Design review of a nanobody against a glutaredoxin domain-containing protein

The target is a glutaredoxin domain-containing protein from Planococcus antarcticus.

Target sequence: MKISVYTQTGCGPCKLFKMWLRVEEILYEEKNISENKDYLEEFLAFKAKGVPFTLIEEEGHQTQYVGATSTLKNELRRRKEAKQPKL

Starting nanobody, numbered sequentially along the chain: QVQLVESGGGSVQAGGSLRLSCAASGSTSSIKIMGWFRQAPGKEREGVAALYTGFGIAYYANSVKGRFTVSLDNAKNTVYLQMNSLKPEDTALYYCAAASEYTSSSLSPSIYSYWGQGTQVTVSA

Computed backbone of the complex, before any changes:
Amino acid sequence: MKISVYTQTGCGPCKLFKMWLRVEEILYEEKNISENKDYLEEFLAFKAKGVPFTLIEEEGHQTQYVGATSTLKNELRRRKEAKQPKL
Amino acid sequence: QVQLVESGGGSVQAGGSLRLSCAASGSTSSIKIMGWFRQAPGKEREGVAALYTGFGIAYYANSVKGRFTVSLDNAKNTVYLQMNSLKPEDTALYYCAAASEYTSSSLSPSIYSYWGQGTQVTVSA
């Protein structure tokens, strides 16, 4: 499972969501669209409506979320618990 | 706090050209998107062009593609709209707008927080 979070500089909701991800021990890649043209172009190609914008990629499937909603947070917890073998 | 001032409007014959300017002042480093909008009498305000300022990515309404070009002079904090091959239906009050948050909806007026007062463009047949 690969999690990408598109952010922009100065985004309060992005900062709070990153803190939540760290507390939950959820691994993710931050893609700051203020700092990288390729990340901005990806964000626009997905027709994203705002930041934070979260992309979950798992076994060839891709799911997109706009904002740090309870729906997203519940889904991330569910996927984390399903994918954490203790080996 | 961003202030926007448009200039360069006027009257021109069909087929002519005008260049609009939008000078930005205040907290200009926060601007992520600059947009050009227009409103003809009795019509809703419509998106014409937008520029993602950090990397110069531009979007255009279908009605103006190939005729209008948006550009940025970072040193002057000024966005330009070059309007070529003007038609009578381009007659409108033209507004500059700015947004501080990225979105793909750059031709929608609802995402813009800062607006100029407008400059009139009149195209005679």
């Amino acid at each position: 499972m690969k999690i990408s979070v598109y952010t922009q500089t100065g985004c309060g909701p992005c900062k709070l969501f990153k803190m939540w991800l760290r507390v939950e021990e959820i691994l993710y890649e931050e893609k700051n669209i203020s700092e990288n043209k390729d990340y901005l172009e990806e964000f626009l190609a997905f027709k994203a409506k705002g930041v934070p914008f979260t992309l979950i990629e798992e076994e060839g499937h891709q799911t997109q979320y706009v904002g740090a909603t309870s729906t997203l947070k519940n889904e991330l917890r569910r996927r984390k618990e399903a994918k954490q073998p203790k080996l | 706090q961003v202030q926007l001032v448009e200039s360069g409007g006027g009257s021109v014959q069909a087929g002519g050209s005008l260049r609009l300017s939008c000078a930005a002042s205040g907290s200009t480093s926060s601007i992520k998107i600059m947009g050009w909008f227009r409103q003809a009498p009795g019509k809703e305000r419509e998106g014409v062009a937008a520029l993602y300022t950090g990397f110069g990515i531009a979007y255009y309404a279908n009605s103006v593609k190939g005729r209008f070009t948006v550009s940025l002079d970072n040193a002057k904090n000024t966005v330009y709209l070059q309007m070529n091959s003007l038609k009578p239906e381009d007659t409108a009050l033209y507004y500059c707008a700015a947004a501080s948050e990225y979105t793909s909806s750059s031709l929608s007026p609802s995402i813009y927080s800062y607006w100029g007062q407008g400059t009139q463009v009149t195209v005679s047949a």

Every structure and binding outcome described here comes from computation rather than experiment.

The first variant, p.Phe55Asn/p.Tyr102Arg, is expected to be a much weaker binder than the starting design. Originally, Phe55 in the binder's CDR2 rests against target Ser34, Asn36, Lys37 and Leu40. Tyr102 in CDR3 lies against target Gln8, Ile33, Leu40 and Phe43, with a backbone hydrogen bond to Gln8. The variant has no reliable modelled placement. Replacing the rings around target Leu40 with polar groups plausibly costs hydrophobic contact, though the two effects cannot be separated.

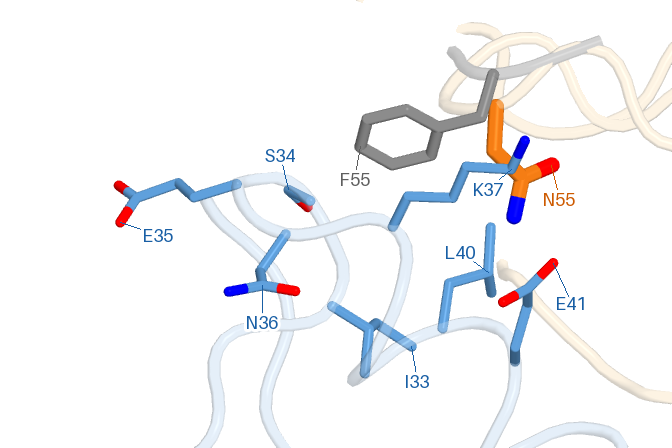
The p.Phe55Asn edit is overlaid on the earlier pose near target Ser34, Asn36, Lys37 and Leu40, with the old side chain gray, the new one orange and target residues blue. Dashes in these pictures mark polar contacts in a single prediction; the description keeps to bonds found in a majority of the models.

With p.Phe55Tyr alone, predicted affinity decreases sharply from the start. The edit keeps the ring that meets target Lys37 and Leu40 and adds only a hydroxyl, yet the binding geometry becomes uncertain. The original contacts do not explain so large a loss.

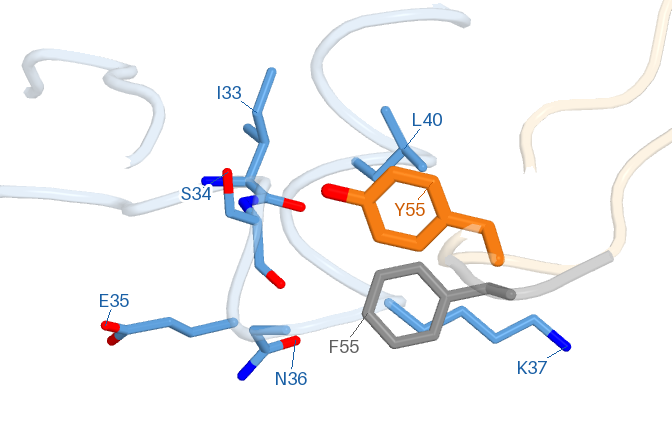
The p.Phe55Tyr edit is superimposed on the earlier pose beside target Ile33 through Lys37 and Leu40.

The CDR3 pair p.Ser104Lys/p.Ser105Trp is predicted to be highly damaging. In the starting design, binder Ser104 hydrogen bonds to the backbone of target Lys47 and Ala48, and binder Ser105 to target Lys49. No dependable complex emerges after the edits. Added bulk and positive charge may both suit this lysine-bearing loop poorly.

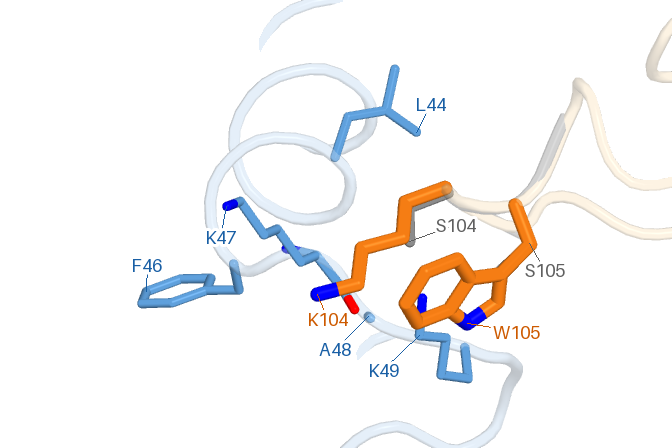
The p.Ser104Lys/p.Ser105Trp edits are overlaid on the earlier pose near target Lys47, Ala48 and Lys49.

Also in CDR3, p.Thr103Trp comes out far behind the start in the prediction. The threonine hydrogen bonds to the backbone of target Lys49. Tryptophan's contacts cannot be assigned with confidence, but it removes the hydroxyl that probably makes this bond and needs much more room.

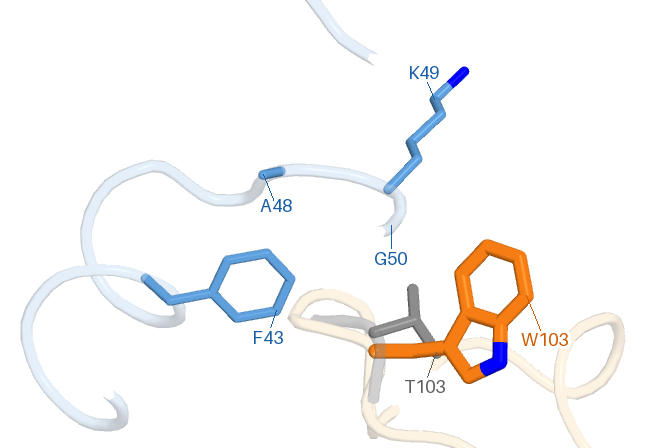
The p.Thr103Trp edit appears with target Phe43, Ala48, Lys49 and Gly50.

Combining p.Phe55Tyr/p.Thr103Glu is predicted to be strongly deleterious. Glutamate might seem a match for target Lys49, but the threonine it replaces bonds to that residue's backbone, where charge pairing offers little. The variant has no trustworthy pose, and since the tyrosine is unfavorable alone, glutamate's share of the loss is unknown.

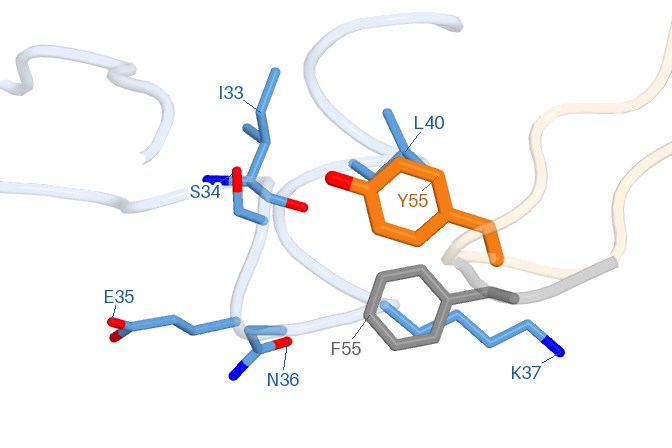
The p.Phe55Tyr edit is laid onto the earlier pose near target Ser34, Asn36, Lys37 and Leu40.

For p.Thr103Val, predicted affinity decreases greatly relative to the start. Valine nearly matches threonine in shape, but its side chain cannot hydrogen bond to the backbone of target Lys49, and the binder's placement becomes doubtful. Together with the tryptophan result, this suggests that the position depends on its hydroxyl.

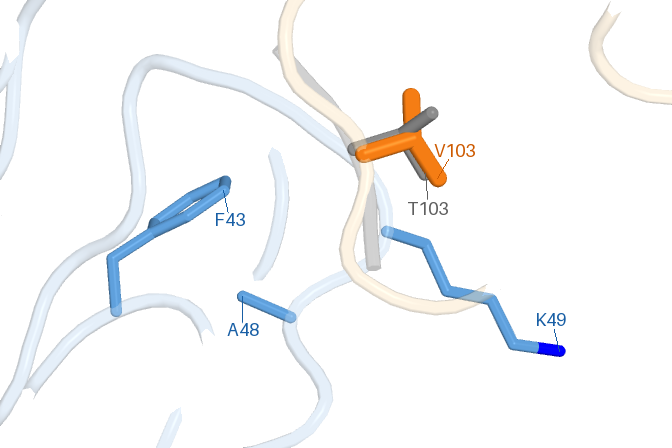
The p.Thr103Val edit is shown beside target Phe43, Ala48 and Lys49.

The variant p.Phe55Asp/p.Ser104Tyr is expected to be a far weaker binder than the start. It puts a charge where the binder's ring covers target Leu40, and a large ring where its serine bonds to the backbone of target Lys47 and Ala48. Either could be disruptive, and there is no reliable structure to distinguish them.

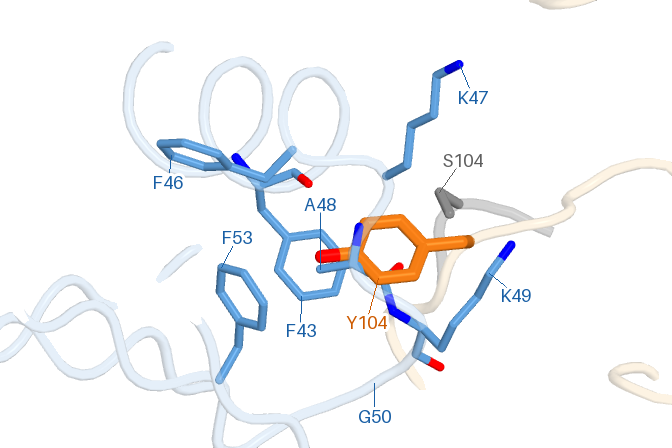
The p.Ser104Tyr edit is overlaid on the earlier pose near target Phe43 and Phe46 through Gly50.

The pair p.Phe55Tyr/p.Ser105Asp comes out ahead of the start in the prediction and becomes the running best. Binder Tyr55 keeps contact with target Asn36, Lys37 and Leu40 and adds hydrogen bonds to the backbone of Ile33, Ser34 and Asn36. Binder Asp105 lies against target Lys49, replacing serine's hydrogen bond with a salt bridge. Elsewhere, binder Tyr52 gains contact with target Leu40, while binder Ile57 loses target Glu41. Because the tyrosine alone is unfavorable, the salt bridge may secure a pose in which its hydroxyl finds partners. The aspartate is not tested alone.

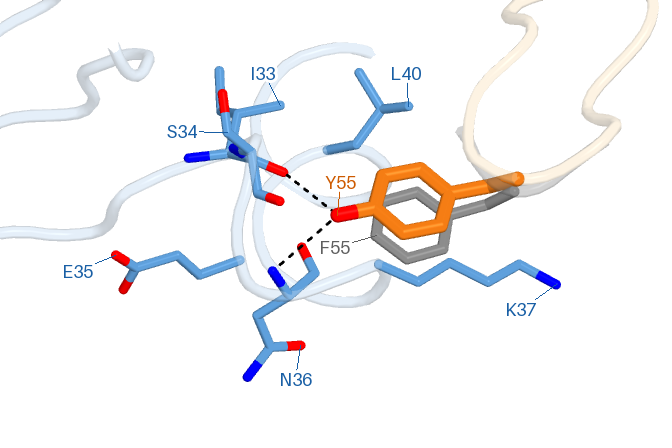
The p.Phe55Tyr edit is shown among target Ile33, Ser34, Asn36, Lys37 and Leu40.

On this new background, p.Ser104Tyr is predicted to be severely damaging. The tyrosine touches target Leu44, Lys47, Ala48 and Lys49, and the main-chain hydrogen bond to Ala48 survives. However, serine's side-chain bonds to the target backbone disappear, and binder Asp105 loses both its packing and its salt bridge with target Lys49. Broader contact apparently cannot repay these polar interactions.

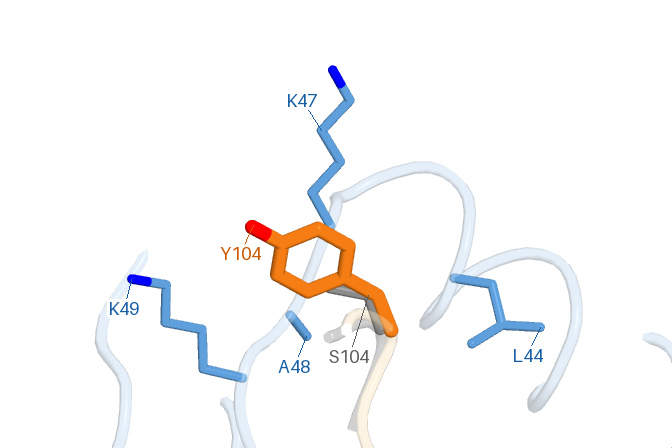
The p.Ser104Tyr edit appears with target Leu44, Lys47, Ala48 and Lys49.

At the same position, p.Ser104Gly falls far behind the running best in the prediction. Glycine has no hydroxyl to offer the backbone of target Lys47 and Ala48, and it may loosen CDR3. The pose is uncertain, but the result suggests that avoiding bulk is not enough here.

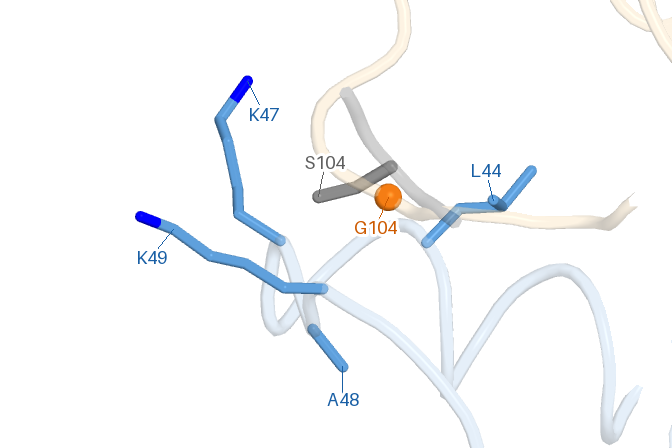
Target Leu44, Lys47, Ala48 and Lys49 are drawn around the p.Ser104Gly edit.

Predicted affinity decreases steeply with p.Tyr59Phe/p.Ser100Asn. In the running best, Tyr59 in CDR2 leans on target Leu44, and Ser100 in CDR3 makes a backbone hydrogen bond to target Gln8. Both interactions could in principle survive these edits, so the contacts do not explain why the variant lacks a convincing pose, and neither edit can be singled out.

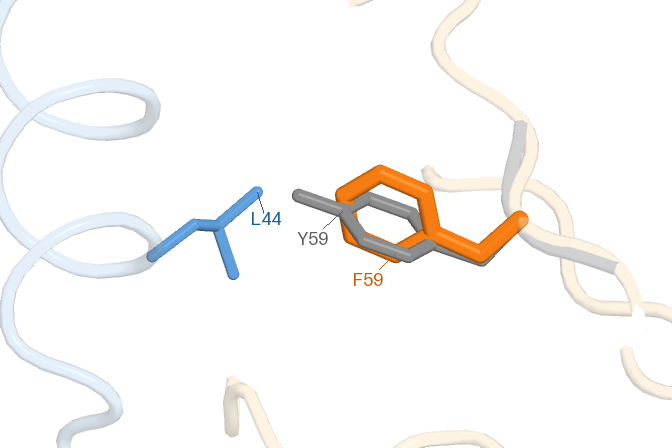
The p.Tyr59Phe edit is superimposed on the earlier pose next to target Leu44.

Taken alone, p.Tyr102Arg is predicted to be highly deleterious to the running best. The tyrosine sits against target Gln8 and a hydrophobic patch formed by Ile33, Leu40 and Phe43. A flexible, charged arginine is probably a poor substitute on that surface, although its own contacts remain unresolved.

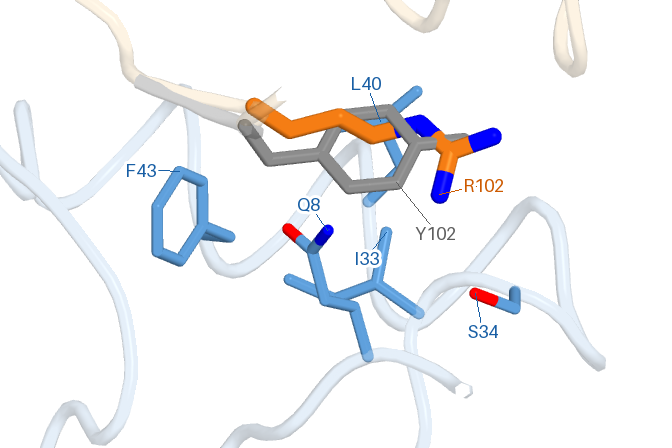
The p.Tyr102Arg edit is overlaid on the earlier pose with target Gln8, Ile33, Leu40 and Phe43.

In CDR2, p.Tyr55Arg is expected to give a much weaker binder. Tyrosine both covers target Leu40 and presents a hydroxyl to the backbone of Ile33, Ser34 and Asn36. Arginine can donate hydrogen bonds but presumably cannot reproduce this rigid arrangement, and it would bring positive charge near target Lys37. No clear binding mode results.

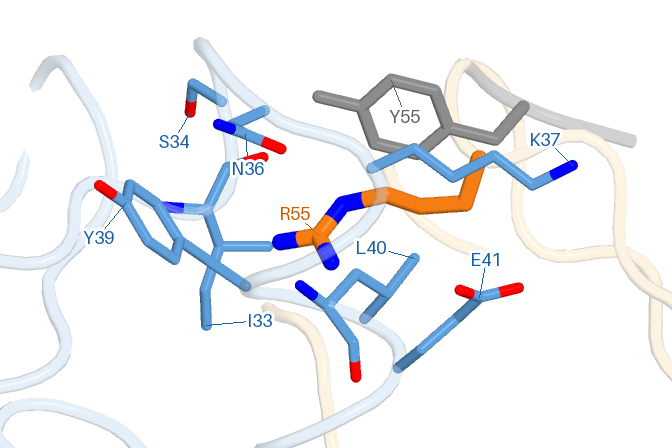
The p.Tyr55Arg edit is laid onto the earlier pose near target Ile33, Ser34, Asn36, Lys37 and Leu40.

The nearby edit p.Ile57Ala comes out far behind in the prediction. Isoleucine nestles against target Lys37 and Leu40, which binder Tyr55 also contacts. The variant cannot be placed reliably, but alanine is likely too short to maintain that shared packing.

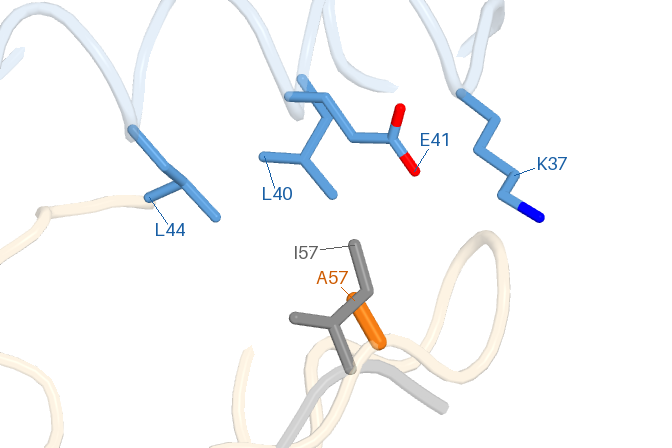
The p.Ile57Ala edit is shown with target Lys37, Leu40, Glu41 and Leu44.

With p.Ser104Asp, predicted affinity decreases greatly. Despite the neighboring target lysines, serine's hydrogen bonds here go to the backbone of Lys47 and Ala48, and a charged carboxylate cannot donate a bond as a hydroxyl can. The new geometry is uncertain, but loss of a small, closely placed hydroxyl fits every replacement tried at this position.

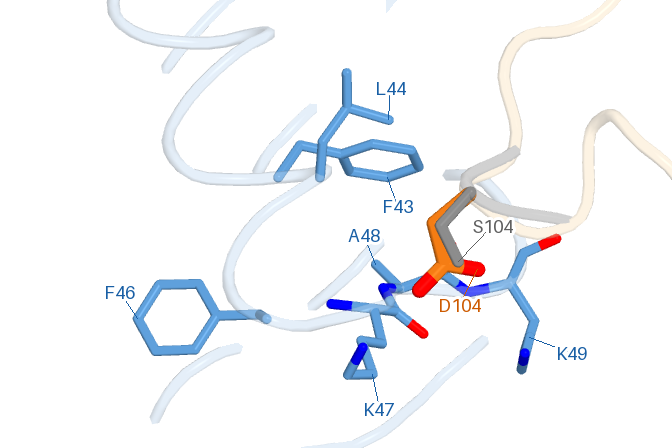
The p.Ser104Asp edit is overlaid on the earlier pose beside target Lys47, Ala48 and Lys49.

The edit p.Tyr59Trp is predicted to be very damaging. Whereas tyrosine contacts target Leu44, tryptophan meets Asn36, Lys37 and Leu40, with the binder in a different pose. The larger ring may not fit the earlier arrangement, in which binder Tyr55 occupies that part of the target.

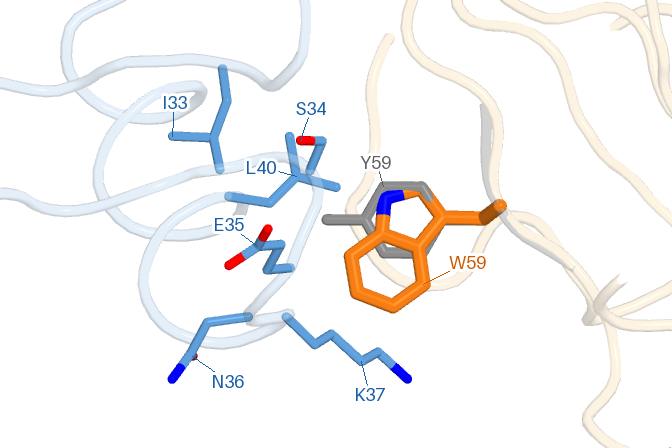
The p.Tyr59Trp edit appears near target Asn36, Lys37 and Leu40, with the old binder laid onto the new pose.

Also in CDR2, p.Gly54Gln is predicted to be beneficial and joins the running best. Glycine makes no consistent target contact, while glutamine reaches target Ser34 and hydrogen bonds to its backbone. Binder Tyr55 meanwhile exchanges its bond to the backbone of target Ser34 for one to that of Lys37. The gain plausibly comes from extending this polar network through a previously unused position.

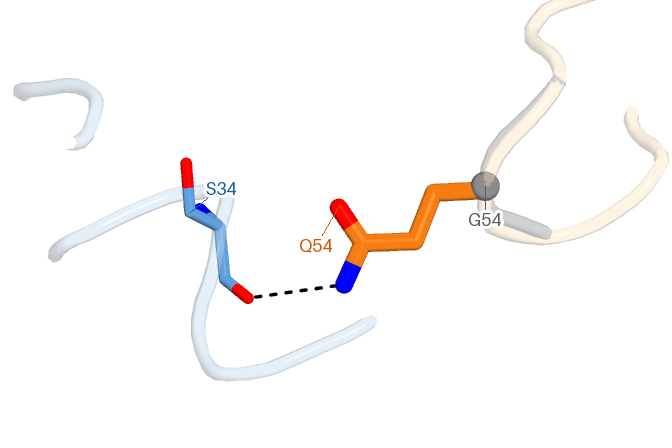
The p.Gly54Gln edit is drawn next to target Ser34.

The reversion p.Asp105Ser is expected to be a far weaker binder than the running best. It removes the salt bridge to target Lys49 and leaves the pose in doubt. This isolates aspartate's contribution on the current background and agrees with the earlier result for binder Tyr55 alongside Ser105.

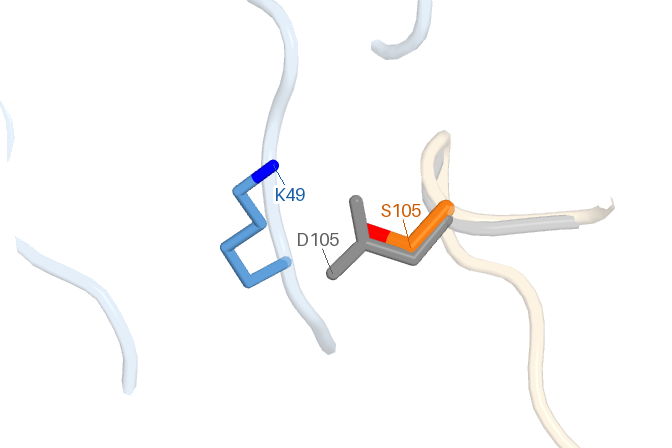
The p.Asp105Ser edit is superimposed on the earlier pose beside target Lys49.

With p.Lys32Ser in CDR1, predicted affinity increases, and the edit is kept. Lysine and serine each only graze target Gln8, so the contacts do not explain the gain. Removing a long, positive side chain near a lysine-rich site might help, but that is conjecture.

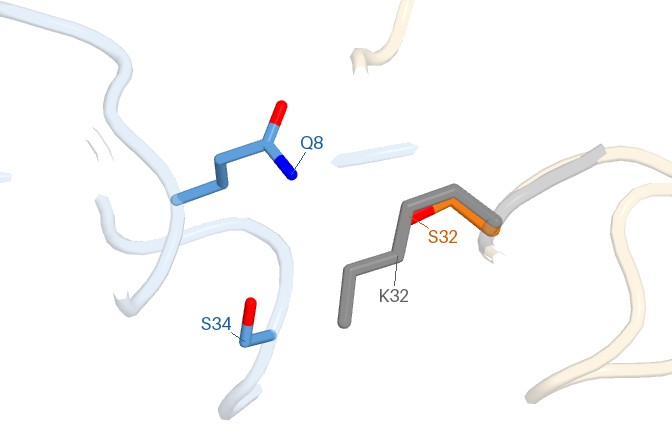
The p.Lys32Ser edit is shown with target Gln8 and Ser34.

The best design overall carries p.Lys32Ser/p.Gly54Gln/p.Phe55Tyr/p.Ser105Asp. It is expected to be a much stronger binder than the start, and its interface is modelled with confidence.

Final sequence: QVQLVESGGGSVQAGGSLRLSCAASGSTSSISIMGWFRQAPGKEREGVAALYTQYGIAYYANSVKGRFTVSLDNAKNTVYLQMNSLKPEDTALYYCAAASEYTSDSLSPSIYSYWGQGTQVTVSA

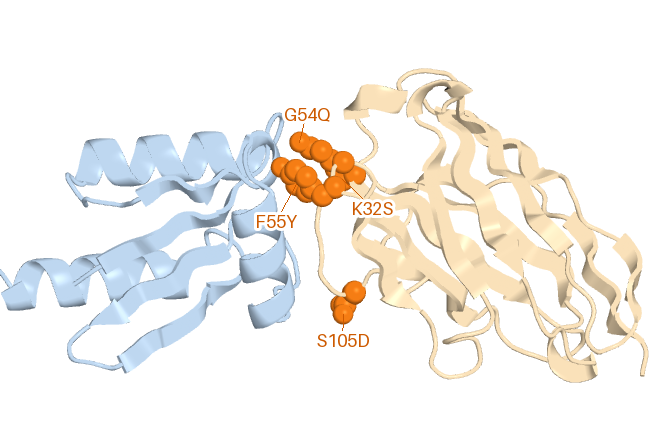
The whole final complex shows the target in pale blue and the binder in pale orange, with side chains that differ from the start as orange spheres.

Against this target, the predictions favor hydrophobic packing around Leu40, flanked by hydrogen bonds to the target backbone. Binder Tyr102 supplies a ring for target Ile33, Leu40 and Phe43, binder Ile57 a substantial aliphatic group for target Lys37 and Leu40, and binder Tyr52 and Tyr59 rings for target Leu44. Binder Gln54 and Tyr55 engage the backbone between target Ile33 and Lys37, although Tyr55 is favored only in designs that also carry Asp105.

At the target's Lys47 to Lys49 loop, the predictions favor small hydroxyl side chains at binder positions 103 and 104 and an aspartate at 105 to pair with Lys49. They also prefer serine to lysine at binder position 32, for unclear reasons. They argue against replacing binder Thr103 or Ser104, putting arginine at 55 or 102, shortening Ile57 to alanine, enlarging Tyr59 to tryptophan, or assuming that an acidic residue helps wherever a target lysine is close.